# Mutational analysis of a nanobody against a Lentilactobacillus senioris reductase

The nanobody (VHH) covered a surface of the Lentilactobacillus senioris reductase made up of two loops, parts of two helices and a short stretch of strand. None of the binders was made or assayed, so all structures and binding effects described here are computational predictions.

Target sequence, possibly one domain of the protein: MLYQYRKDYEKVTMGLLSLIDSLDNMDLVEQQLNWYVENDDHHLWLYRDPNNNWTGLVGTEERQGQLLIHQIICTPGEHKQNTYNQMLNELNEAYPKLKIVASLANRRICLEWENQLRE

Starting binder: QVQLQESGGGLVQAGGSLRLSCAGSGRTSSIDTVAWFRQAPGKEREFVSSIKLDDGSTVYRDSVKGRFTIARDNAANAVYLQMNSLKPEDTAVYYCAAEDFREFKEYWGQGTQVTVSS

This is the structural model for those sequences.
């Protein structure tokens, strides 16, 4: 289940962001968190699995009828695309008037999600 | 700021090959993904291929898979699109795009024309 970022989630959020390879030090992780927090059109969501573990994160930006997926990550494991699909399904339900759009970096993940929606 | 310049376009007969280059200048250190798009007259711009610079993973549009290859050249600070077995339907302006990981800004080149004749 997705939960909107709150200040009391900061430590777990920075832990999840640190899984992103390009954010290879804590200054970059902190700058990324601030990018989401400092603009109302930017959104950060944490995913809690059925065992109540924080296992995923998705970062988005609202642009002119679109919800752009800038970051989508989950903890290491098998079948990561199932977790990505659950997060994207919940976003799609939460923003029924916005079209989910892949960033260049997340095109494969979002394409696989779109394909599973077809049947 | 990042500036992108495509090169390598031109006129080629069907079945031929071209190699496009996307050269980056400026502050390219935060670029983590480079992609090629194309646009034929009267059509929407469409994705062709992308490469992640951190791990080298690639994505291809189904219609070009097996014919086109995207690769990076770190020595030249460039990304290439090798296009083989070209078809008239590949005729388009080809655009290079880059995305940074800090602020998610997208940078676009001006495009290079590819024309495939019968």

Residues were numbered sequentially along each chain, without an antibody numbering scheme. On the target, the loops contributed D21 to L23 and S103 to A105. One helix supplied L28, Q31, Q32 and W35, another R107 and R108, and the strand H70 and Q71. Each mutant was built from the running best and compared with it. All mutations were in the binder.

## CDR1 and CDR2 at the charged parts of the site

In silico, D54M in CDR2 raised affinity for the target. The original aspartate lay close to target D21, placing negative charges side by side, whereas methionine packed against D21 without carrying a charge. Relief of that repulsion was the likely benefit, and the mutant became the running best.

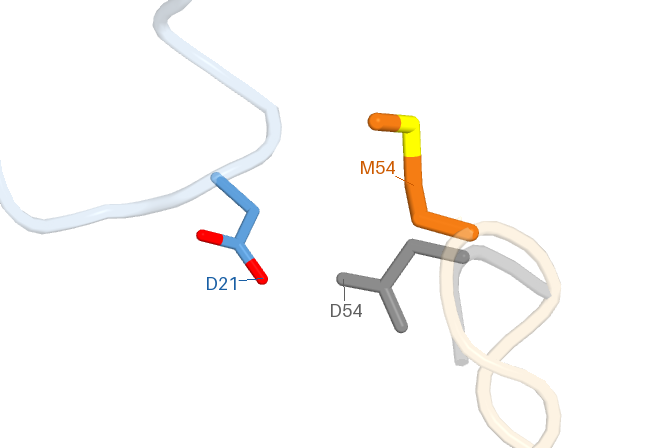
Binder mutation D54M beside target D21, with the old side chain in gray, the new one in orange and the target in blue. Each close-up shows one of several predicted models, with close polar atoms joined by dashes; only those that persist from model to model count as bonds in the text.

Against the running best, D32P in CDR1 was predicted to bind far worse. Both aspartate and proline only grazed target S22, but the mutant lost contacts elsewhere. Binder K52 no longer packed on target A105, and binder E99 lost its packing on target S103 and its hydrogen bond to the backbone of target L104. Proline restricts the backbone and may have reshaped CDR1 enough to disturb its neighbours.

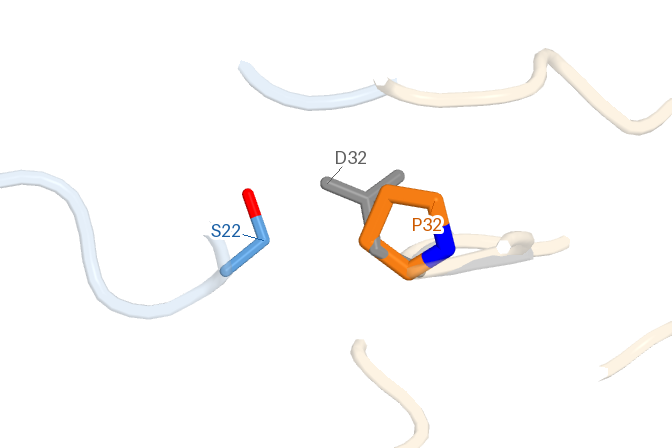
Binder mutation D32P near target S22.

With V59E in CDR2, the binder was expected to hold the target more tightly. Valine had simply packed on target R108, while glutamate kept that packing and added a salt bridge. The charge pairing apparently outweighed a lost contact between binder T33 and target A105. V59E was carried forward alongside D54M.

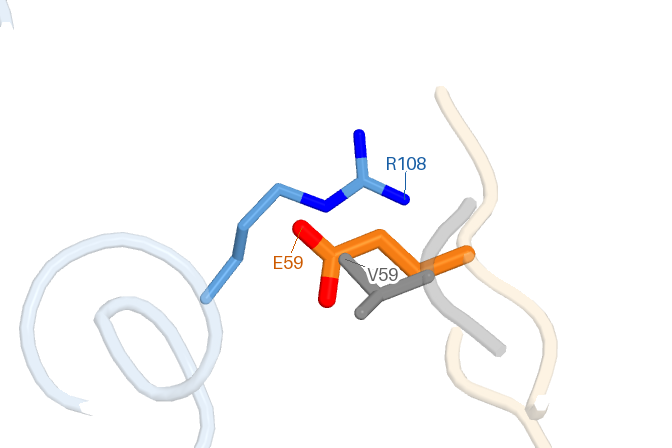
Binder mutation V59E beside target R108.

## CDR3 against the helix and strand

In the model, F104Y in CDR3 sharply lowered affinity. The binder's phenylalanine had packed among target Q32, W35, Y36, H70 and Q71, and with tyrosine no reliable placement of the binder was found. The added hydroxyl may have lacked room there, although no structure was available to confirm this.

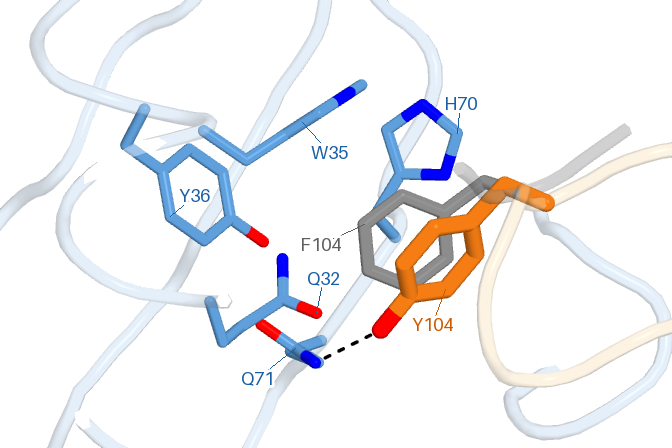
Binder mutation F104Y with target Q32, W35, Y36, H70 and Q71.

The double mutant E103F and F104V also compared far worse with the running best in predicted binding. Binder E103 had only brushed target W35, whereas F104 had lain against the helix and strand. The mutant could not be docked with confidence, so neither the new aromatic ring nor the short, branched valine could be singled out as the cause.

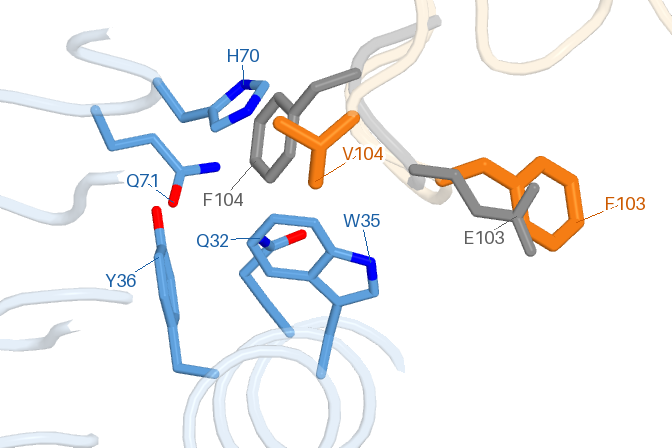
Binder mutations F104V and E103F, with target Q32, W35, Y36, H70 and Q71.

## The L104 loop and the neighbouring helix

T33S in CDR1 gave a binder expected to hold the target more loosely. Threonine and serine both packed on target L104, so the contacts alone did not explain the difference. Serine lacks threonine's methyl group and plausibly offered the leucine less nonpolar surface.

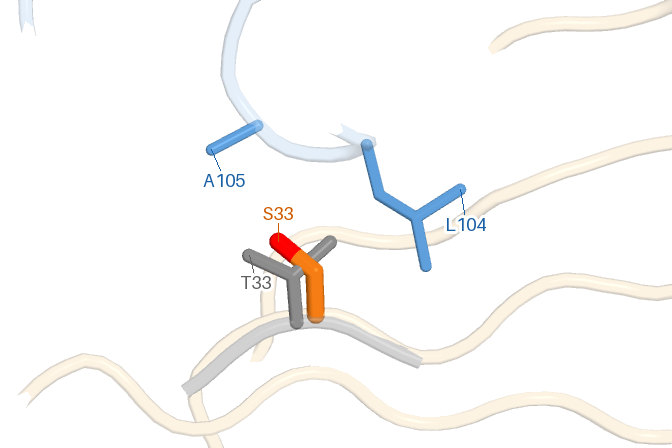
Binder mutation T33S beside target L104 and A105.

Computationally, A98L in CDR3 lowered affinity. Alanine made only marginal contact with target L104, and leucine did no more despite its size. The extra bulk may have crowded the base of CDR3, but the contacts gave no direct explanation.

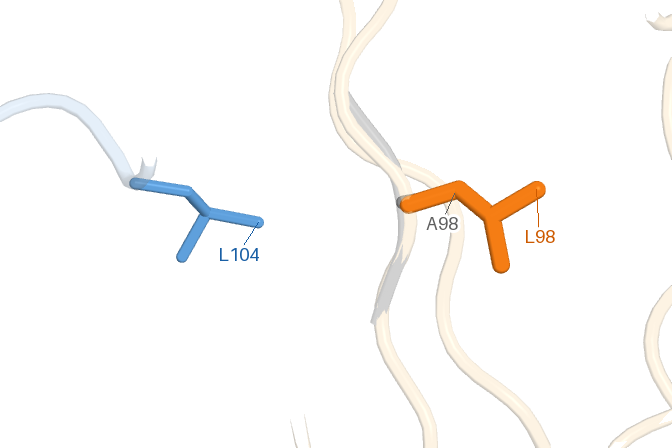
Binder mutation A98L near target L104.

Relative to the running best, R102E in CDR3 was worse in predicted binding. Arginine had hydrogen-bonded to target Q31 and, through its backbone, to target Q32. Glutamate made neither bond and only skimmed target L28, Q31, Q32 and W35, while binder A35 lost its packing on target L104. The shorter, acidic side chain probably could not anchor the loop to this helix as arginine had.

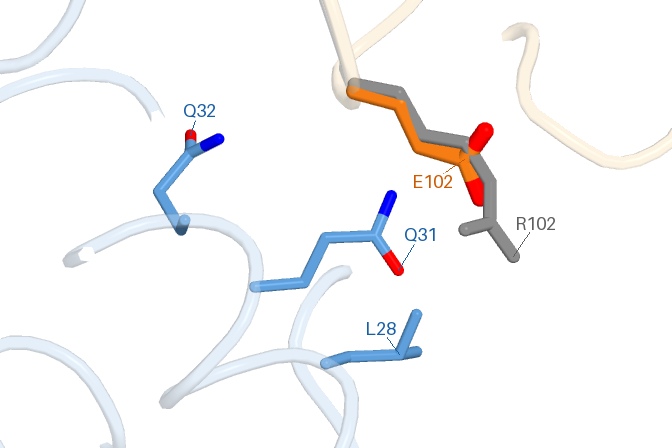
Binder mutation R102E with target L28, Q31 and Q32.

Carrying T33F and F104N together, the binder was modelled to bind more tightly. In CDR1, phenylalanine packed on both target L104 and A105, where threonine had reached only L104. In CDR3, asparagine hydrogen-bonded to target Q32 and Q71 and still packed on W35 and H70, giving up the contact with Y36. An aromatic ring suits a nonpolar loop, and an amide suits glutamine neighbours, but neither mutation was tried alone, so the credit could not be divided.

The surrounding contacts also shifted. Binder D32 now packed on and hydrogen-bonded to target S22, and binder K52 exchanged its contacts with target A105 for a salt bridge to D21. Binder A35 lost its packing on target L104. Both mutations joined the running best.

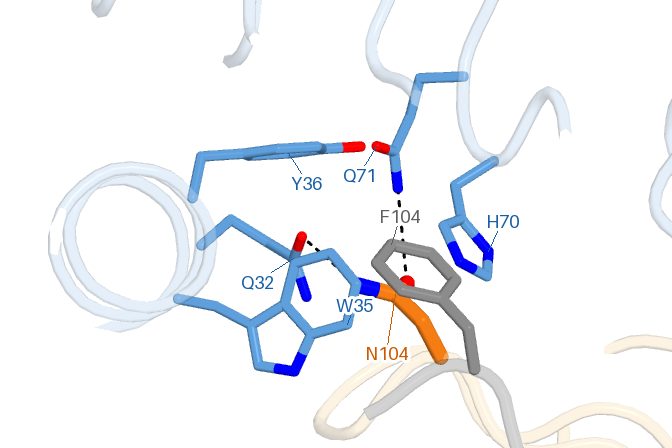
Binder mutation F104N with target Q32, W35, Y36, H70 and Q71.

In silico, F33E combined with A97V greatly reduced affinity. Binder F33 had packed on target L104 and A105, and A97 in CDR3 on the same leucine. The mutant yielded no trustworthy complex. A carboxylate against this nonpolar patch, a bulkier residue at position 97, or both could have been responsible.

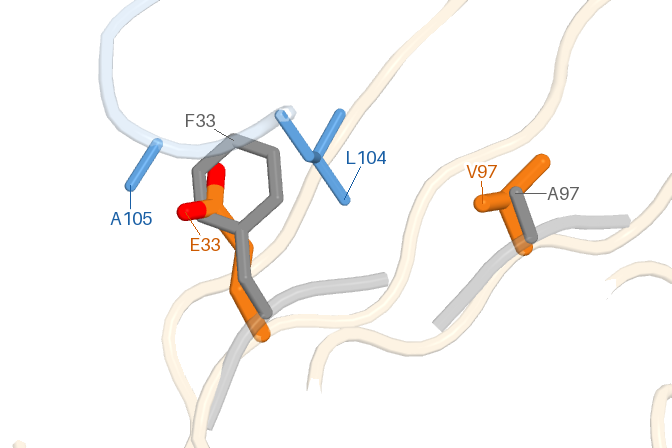
Binder mutations F33E and A97V with target L104 and A105.

## The arginine pair

E59P in CDR2 fell below the running best in predicted binding. By this stage, the glutamate formed salt bridges with both target R107 and R108 and packed on R108. Proline kept only a faint contact with R108, and new packing of binder M54 on target S22 did not compensate. Together with V59E, this suggested that the acidic group was what made position 59 useful.

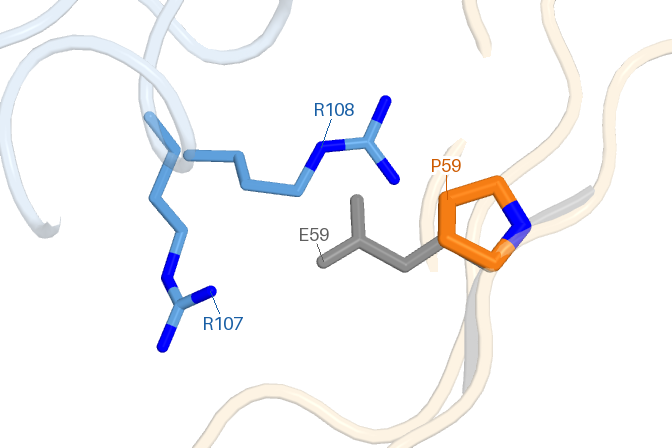
Binder mutation E59P beside target R107 and R108.

## CDR3 and CDR2 along the target loops

With E99Q in CDR3, the binder was expected to bind about as tightly as the running best. Glutamine retained glutamate's hydrogen bonds to the backbone of target L104 and A105 and its packing on L104, though not on S103. Binder E106 gained a hydrogen bond to the backbone of target L104. Hydrogen bonding at this reach therefore seemed to matter more than charge. The running best kept E99.

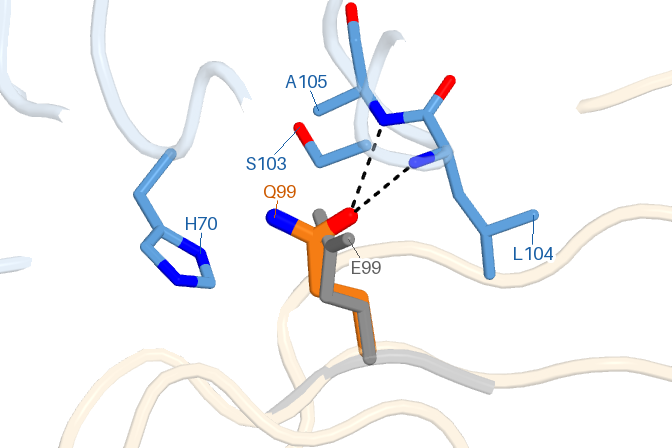
Binder mutation E99Q with target H70, S103, L104 and A105.

Modelled again, now in the presence of F33 and N104, A98L lowered affinity. Like alanine, leucine scarcely reached target L104. Binder A97 lost its packing on that residue, and binder D32 its hydrogen bond to target S22. Binder R102 gained packing on target L28, and binder D55 no longer lay close to the like charge of target D21, but these changes apparently did not offset the losses.

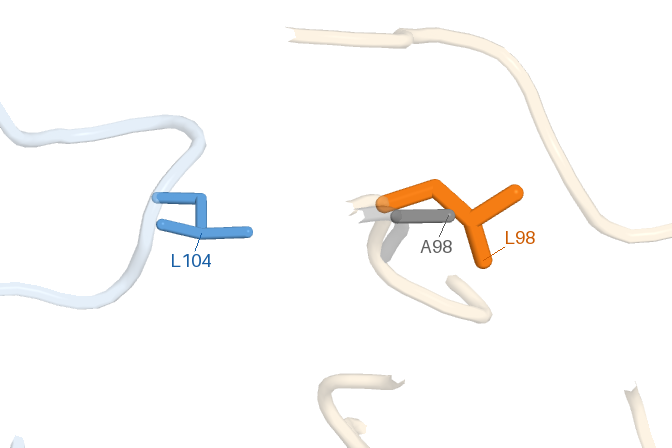
Binder mutation A98L near target L104.

Compared with the running best, the smaller substitution A98V was also predicted to bind worse. Valine hardly touched target L104 either. Again binder R102 gained packing on target L28 while binder A97 lost contact with target L104. Added bulk at position 98 seemed to unsettle the loop without supplying useful contact of its own.

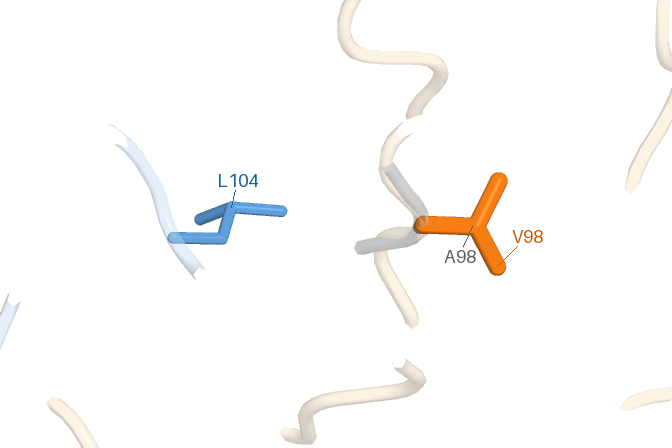
Binder mutation A98V near target L104.

With M54Y and E99W together, the binder was expected to bind far more loosely. Methionine had packed on target D21, and glutamate had packed on target S103 and L104 and hydrogen-bonded to the backbone of L104 and A105. No dependable binding mode emerged. Tryptophan was unlikely to reproduce those bonds, but its effect could not be separated from that of tyrosine.

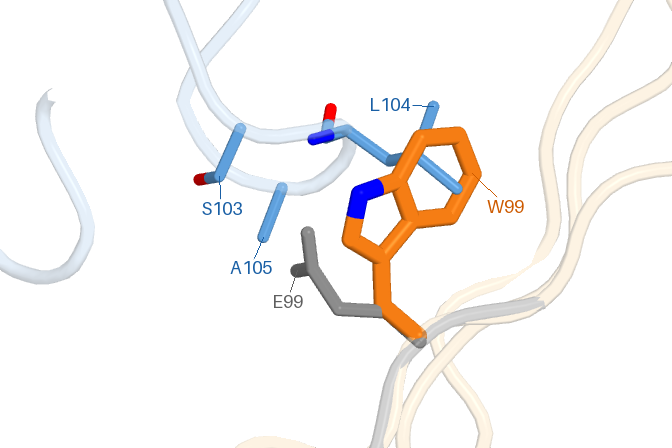
Binder mutation E99W, laid onto the earlier design's pose, with target S103, L104 and A105.

In the calculations, A97F in CDR3 sharply lowered affinity. Alanine had packed directly on target L104, and with phenylalanine the binder's position became uncertain. The ring probably took up space needed by the leucine, a reading also compatible with the earlier double mutant containing A97V.

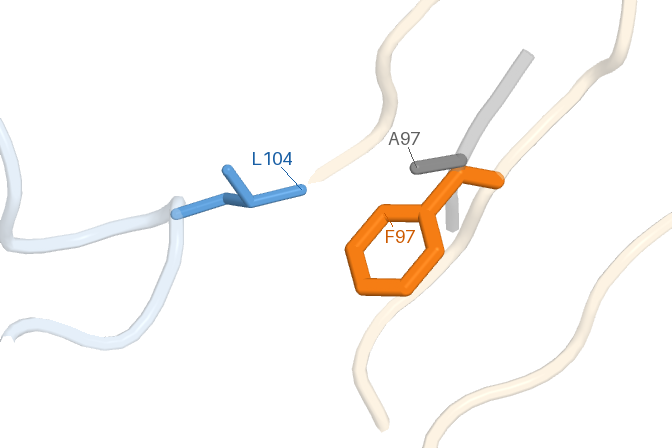
Binder mutation A97F beside target L104.

## The resulting complex

The best design overall carried T33F, D54M, V59E and F104N. It was predicted to bind far better than the starting nanobody, and its interface was modelled with confidence.

Final binder: QVQLQESGGGLVQAGGSLRLSCAGSGRTSSIDFVAWFRQAPGKEREFVSSIKLMDGSTEYRDSVKGRFTIARDNAANAVYLQMNSLKPEDTAVYYCAAEDFRENKEYWGQGTQVTVSS

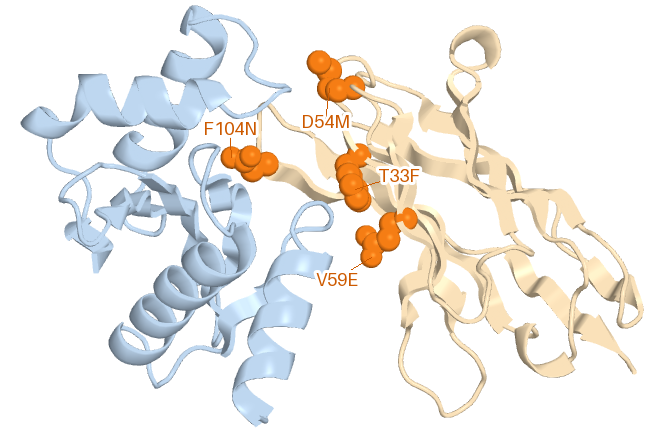
The whole final complex, with the target in pale blue, the binder in pale orange and the side chains that differ from the start as orange spheres.

## What the target wants from a binder

The predictions favored a close, largely nonpolar fit around target L104, provided by binder F33, framework F37, A97, E99 and E106. Positions 97 and 98 did best as alanine. Position 99 accepted glutamate or glutamine, both able to hydrogen-bond to the target backbone at L104 and A105.

At the charged patches, the predictions favored glutamate at binder position 59 facing target R107 and R108, with framework F47 packed on R107. Near target D21, uncharged M54 was preferred to aspartate, and binder K52 supplied a salt bridge. Binder D32 and F101 covered target S22. Along the helix and strand, the favored design used R102 to bond to target Q31 and N104 to bond to target Q32 and Q71, although N104 was supported only in combination with F33.

The models argued against proline at binder positions 32 and 59, serine at 33, acidic residues at 54 and 102, added bulk at 97 and 98, and tyrosine at 104.